Substitutions in a nanobody against gpa-13

The target is guanine nucleotide-binding protein alpha-13 subunit (gpa-13) from Caenorhabditis briggsae: GCNSSSLNKLQVPEVRASRSNTPASQKSSDQSYSHIRLLLLGSAESGKTTVLEQVRLLYKQHFTESEYFHRRAFIYHNIFKCIKSLCRAMKMSDIGFADPINMGRSQSIIADEENHYGIFSKELAEKIKCIWADKSMQSLYARRSQFNLNDSAAYFLNNLDKINTLDYKPSDRDLIMAYVPTCGVQNVIFTASNQSFQLFDIGGQKIDRRKWATQYEGIDAIFFCLAISEYDQKMNEDMVTNRLDDALKLLETISEEPMFATTPIYLFLNEIDVFCEKLDVIPLSNYRKDFPGGDQDDALDFMENLAVAALGKRDKSLYRVYRCIAIDTQMMAELLSTVFKDIMKRKR

Our starting nanobody, numbered sequentially along its chain, is: EVQLVESGGGLVQPGGSLRLSCAASGFTFSYYAMAWYRQAPGKGRELVAGISSGGSTSYADSVKGRFTISRDNAKNTLYLQMNSLRPEDTAVYYCARAPSGSSRTAFELSGTSYDYWGQGTLVTVSS

Binding has not been measured here, and every structure and outcome comes from a computational prediction.

We begin with Tyr31→Ser and Glu108→Lys in the nanobody, a pair expected to hurt badly. Tyr31 originally rests against the target's Asp273, Ile325 and Met331, while Glu108 makes no lasting contact. The mutant cannot be placed reliably on the target, so we cannot say which substitution is responsible. The starting design remains our baseline.

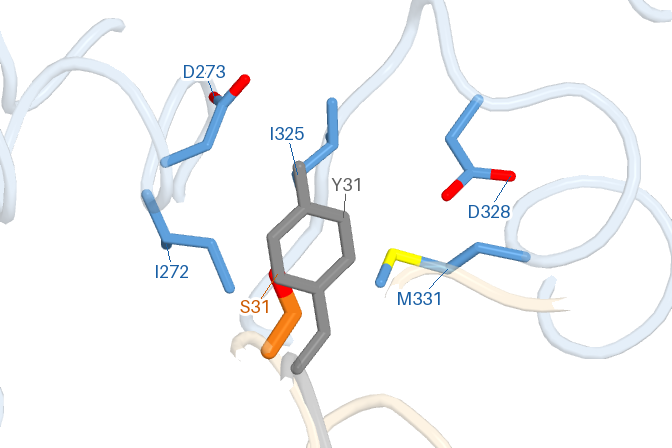
Tyr31→Ser is shown near target Asp273, Ile325 and Met331, with the old side chain gray, the new one orange and target residues blue. Dashes in these pictures mark polar contacts in a single prediction; only those that persist from model to model count as bonds in the text.

Now take Tyr31→Trp, Ser52→Lys, Gly101→Glu and Ser103→His. These are expected to hurt, and are dropped. Trp31 extends to the target's Ile272 and Cys276, and Lys52 trades a hydrogen bond to target Asp297 for a salt bridge with Asp301. In the binder's CDR3 loop, however, position 101 loses its backbone hydrogen bond to target Arg323, and positions 100 and 103 lose theirs to target Glu334 and Glu304. Those losses may outweigh the gains.

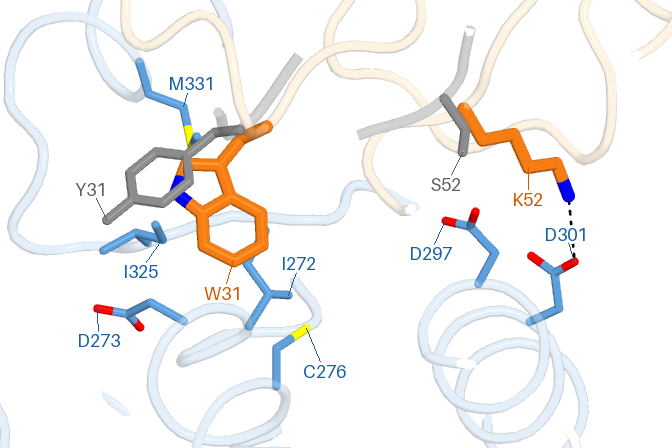
Tyr31→Trp and Ser52→Lys appear with target residues including Cys276, Ile325, Asp297 and Asp301.

Tyr31→Arg alone is expected to make little difference, so the baseline stands. The tyrosine's packing disappears, arginine finds no steady partner, and the nanobody sits differently. Apparently a ring here is not indispensable, though the altered pose complicates the comparison.

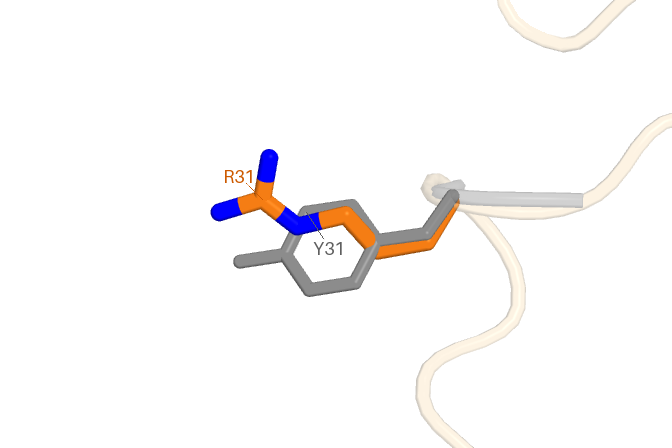
Tyr31→Arg is shown with the old binder laid onto the new pose.

Next come Ser52→Thr, Ser56→Lys, Ser103→Thr and Glu108→Gln, which together are expected to help. Where Ser56 hydrogen-bonded to target Asp297, Lys56 lies against it and forms salt bridges with neighboring Asp295 and Asp298. Thr103, a methyl group larger than serine, keeps the bond to target Glu304 and spreads its packing from Arg323 to Glu304, Val321 and Tyr322. Thr52 preserves the bond to target Asp297, and position 108 stays unengaged. Charge pairing and fuller packing could both contribute, and all four substitutions enter the baseline.

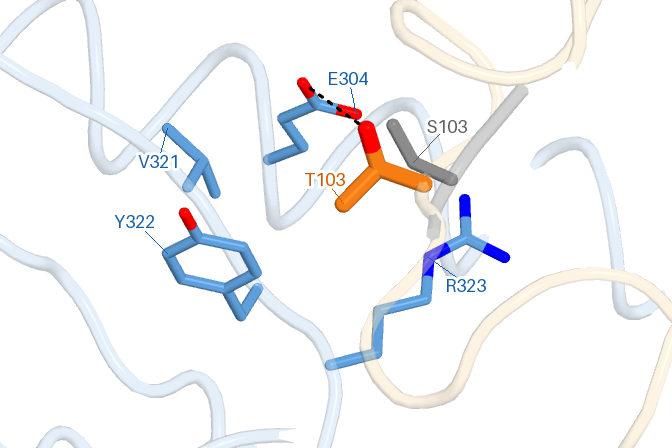
Ser103→Thr is drawn with target Glu304, Val321, Tyr322 and Arg323.

With Gly55→Arg, Arg97→Asn, Gly101→Tyr and Arg104→Ile, we have a combination expected to hurt severely. In the baseline, which we keep, Gly55 grazes target Asp297, Arg97 pairs with target Glu334, Gly101 bonds to the backbone of target Arg323, and Arg104 leans on target Asp301. The mutant has no trustworthy pose to inspect. Lost charge pairing or crowding where the glycines were may be to blame.

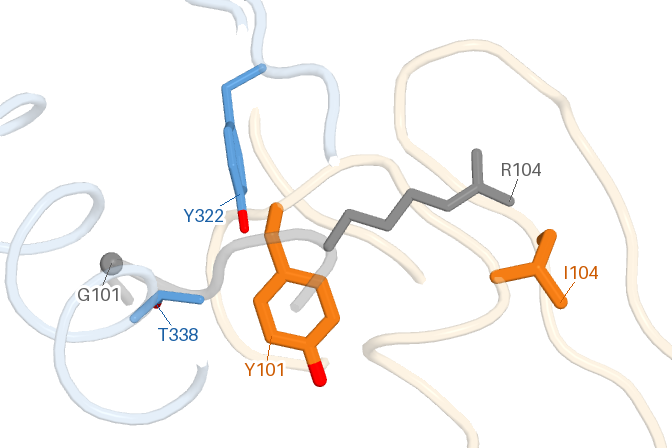
Gly101→Tyr and Arg104→Ile appear with target Tyr322 and Thr338, the old binder overlaid on the new pose.

Consider Ala35→Tyr, Gly50→Ser, Thr52→Ser and Lys56→Arg. This set is expected to help, and becomes the baseline. Arg56 retains the salt bridges to target Asp295 and Asp298 and adds Asp297, plausibly because its broad guanidinium group spans clustered carboxylates better than lysine's amine. Ser52 still bonds to target Asp297, although the binder's Gly54 backbone lets go, and binder Tyr116 gains a hydrogen bond and packing with target Glu334. Positions 35 and 50 have no steady contacts, but indirect effects remain possible.

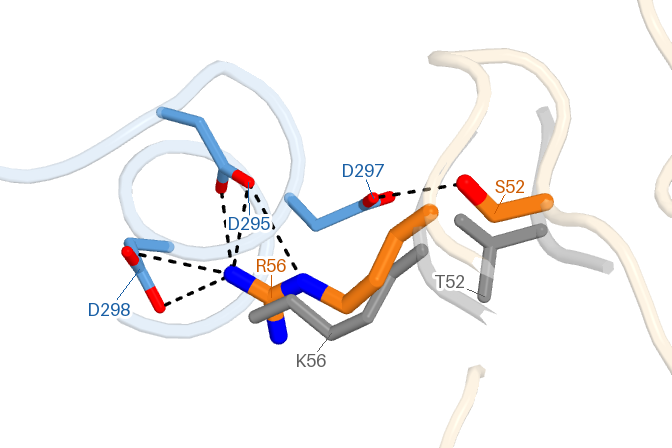
Lys56→Arg and Thr52→Ser are shown with target Asp295, Asp297 and Asp298.

For Tyr31→Trp with Met34→Leu, we expect no real change. Tryptophan keeps the tyrosine's packing against target Asp273 and Ile325, gaining Cys276 while giving up Asp328 and Met331, which looks like an even trade. Position 34 engages the target in neither form. We keep the baseline.

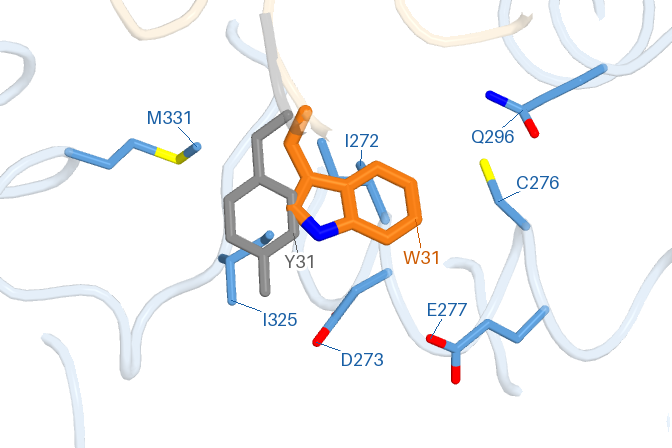
Tyr31→Trp is drawn among target residues including Asp273, Cys276, Ile325 and Met331.

Moving to the framework, Gly44→Glu, Val48→Ile, Ala74→Ser, Ala91→Gly and Val92→Leu are expected to be neutral together, and are not retained. None of these positions holds the target before or after. Contacts shift elsewhere, with Tyr31 gaining a hydrogen bond to target Asp273 and Ser100 slipping off target Leu335, for no apparent net benefit.

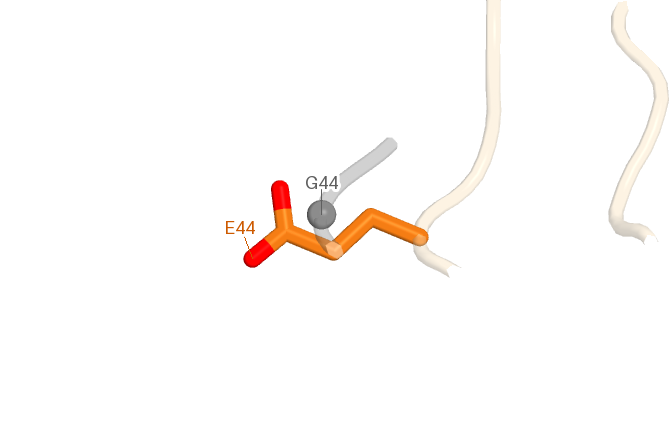
Gly44→Glu is shown with no target residue close enough to draw.

Val92→Leu and Asp115→Gln are expected to leave things much as they are. Neither position has a steady partner, old or new. Hydrogen bonds appear from binder Arg104 to target Asn305 and from binder Thr105 to target Asp297, yet the mutant does not displace the baseline.

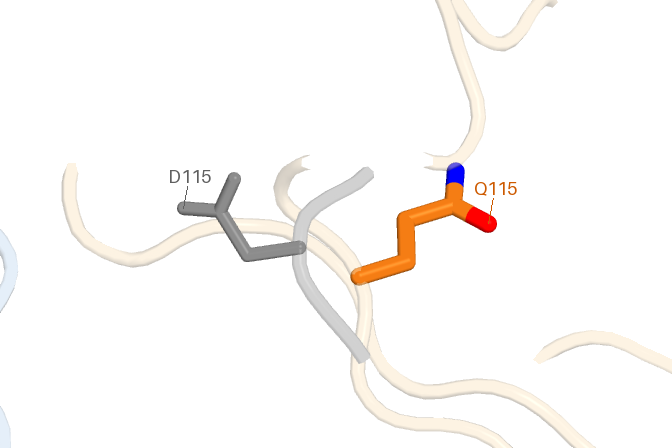
Asp115→Gln appears without any target residue in drawing range.

What about Gly44→Glu with Asp115→Gln? Again we expect little effect, and the baseline holds. Both positions remain unengaged, while binder Tyr114 settles against target Thr338 and binder Ser100 loses its packing with target Leu335.

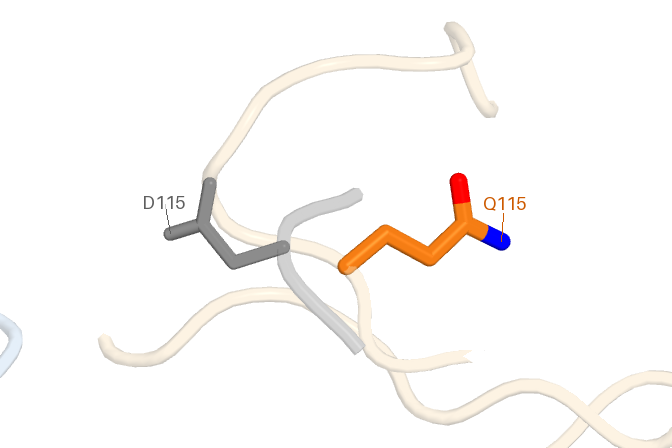
Asp115→Gln is shown in this mutant, with no target residue near enough to include.

Another mutant carries Ser50→Gly, Ala60→Val, Pro87→Ala and Ala91→Gly, which are expected neither to help nor to hurt, and are set aside. None of these sites makes steady contact either way. Since position 50 returns to glycine, we can infer that Ser50 was probably not central to the earlier gain.

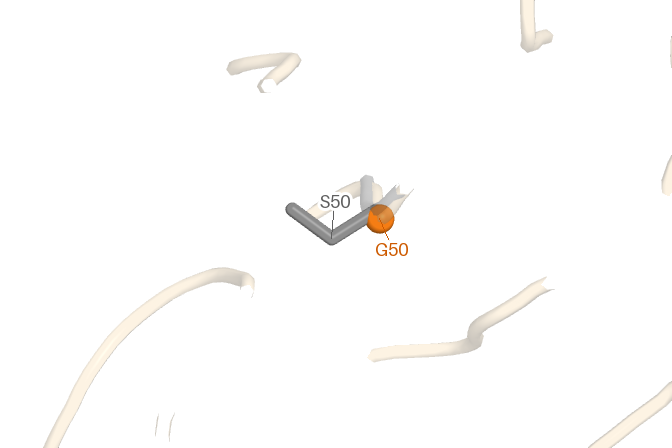
Ser50→Gly is drawn with no target residue nearby.

Now combine Ser30→Lys, Tyr31→Trp and Asp115→Gln. They are expected to help slightly, and all join the baseline. Lys30 just brushes target Glu277, where serine had no partner. Trp31 again exchanges target Asp328 and Met331 for Cys276, and Gln115 remains unengaged. The latter two substitutions were in neutral mutants before, so attraction between Lys30 and an acidic surface is a tempting explanation, but no mutant isolates it.

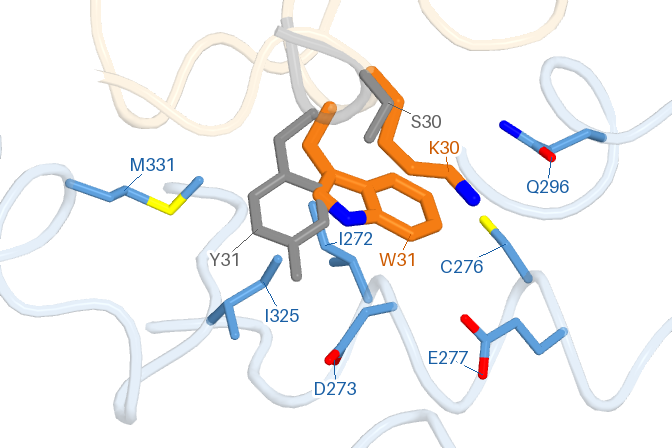
Tyr31→Trp and Ser30→Lys appear with target residues including Asp273, Cys276, Glu277 and Ile325.

On its own, Arg97→Ser is expected to hurt. The salt bridge to target Glu334 vanishes, and the short serine finds nothing to replace it. Binder Tyr32 moves from target Met331 to Glu334, while Thr103 loses some packing. This single substitution is our clearest evidence for the value of Arg97, which stays.

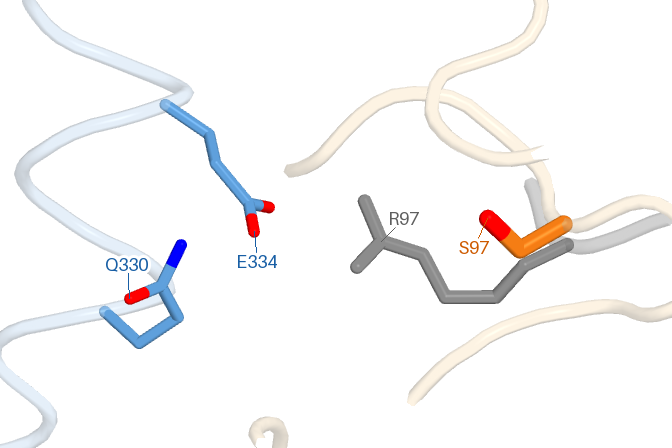
Arg97→Ser is shown with target Gln330 and Glu334.

Gly26→Gln together with Arg97→Tyr is expected to hurt greatly, and is not kept. Position 26 only skims target Gln330 in either form. Tyr97 hydrogen-bonds to target Gln330 and Glu334 but, being uncharged, cannot replace the salt bridge. The pose shifts, Arg56 loses its bridges to target Asp295 and Asp297, and Thr28 loses its bond to target Asp328. That wider disruption may explain the size of the setback.

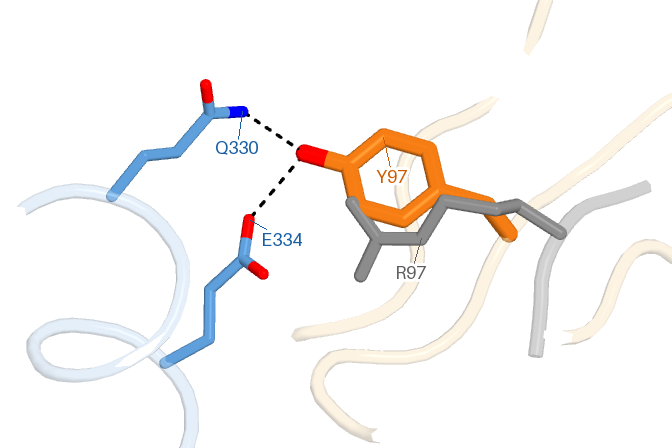
Arg97→Tyr is shown with target Gln330 and Glu334.

The best design overall carries Ser30→Lys, Tyr31→Trp, Ala35→Tyr, Gly50→Ser, Ser56→Arg, Ser103→Thr, Glu108→Gln and Asp115→Gln. Together they are expected to help greatly relative to the start, and the interface is modelled with confidence.

Its sequence is: EVQLVESGGGLVQPGGSLRLSCAASGFTFKWYAMYWYRQAPGKGRELVASISSGGRTSYADSVKGRFTISRDNAKNTLYLQMNSLRPEDTAVYYCARAPSGSTRTAFQLSGTSYQYWGQGTLVTVSS

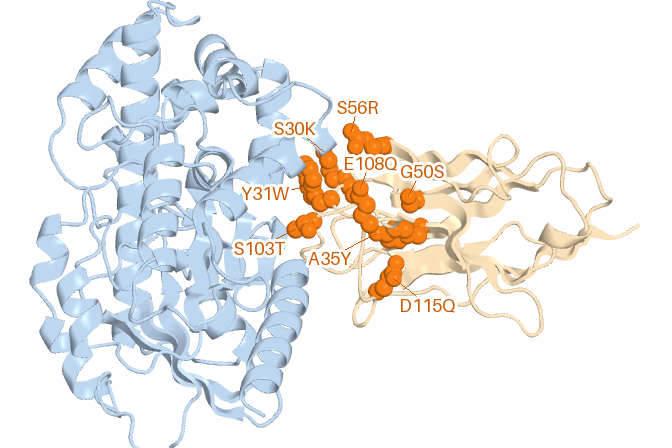
The whole complex shows the target in pale blue and the binder in pale orange, with side chains that differ from the start as orange spheres.

So what does this target want? The predictions favor long, positive side chains facing its acidic patches: Arg56 against target Asp295, Asp297 and Asp298, and Arg97 against target Glu334. They favor small residues for close hydrogen bonding, with serine or threonine at 52 for target Asp297, Ser100 for target Glu334, Gly101 along the backbone of target Arg323, and Thr103 for target Glu304 and the adjacent strand. Tyrosine or tryptophan at 31 covers target Asp273 and Ile325, although arginine is tolerated in another pose.

The framework substitutions tried offer no predicted gain. The predictions argue against giving up Arg97 and, less certainly because the substitutions came in groups, against serine at 31 or bulky side chains at 101 and 103.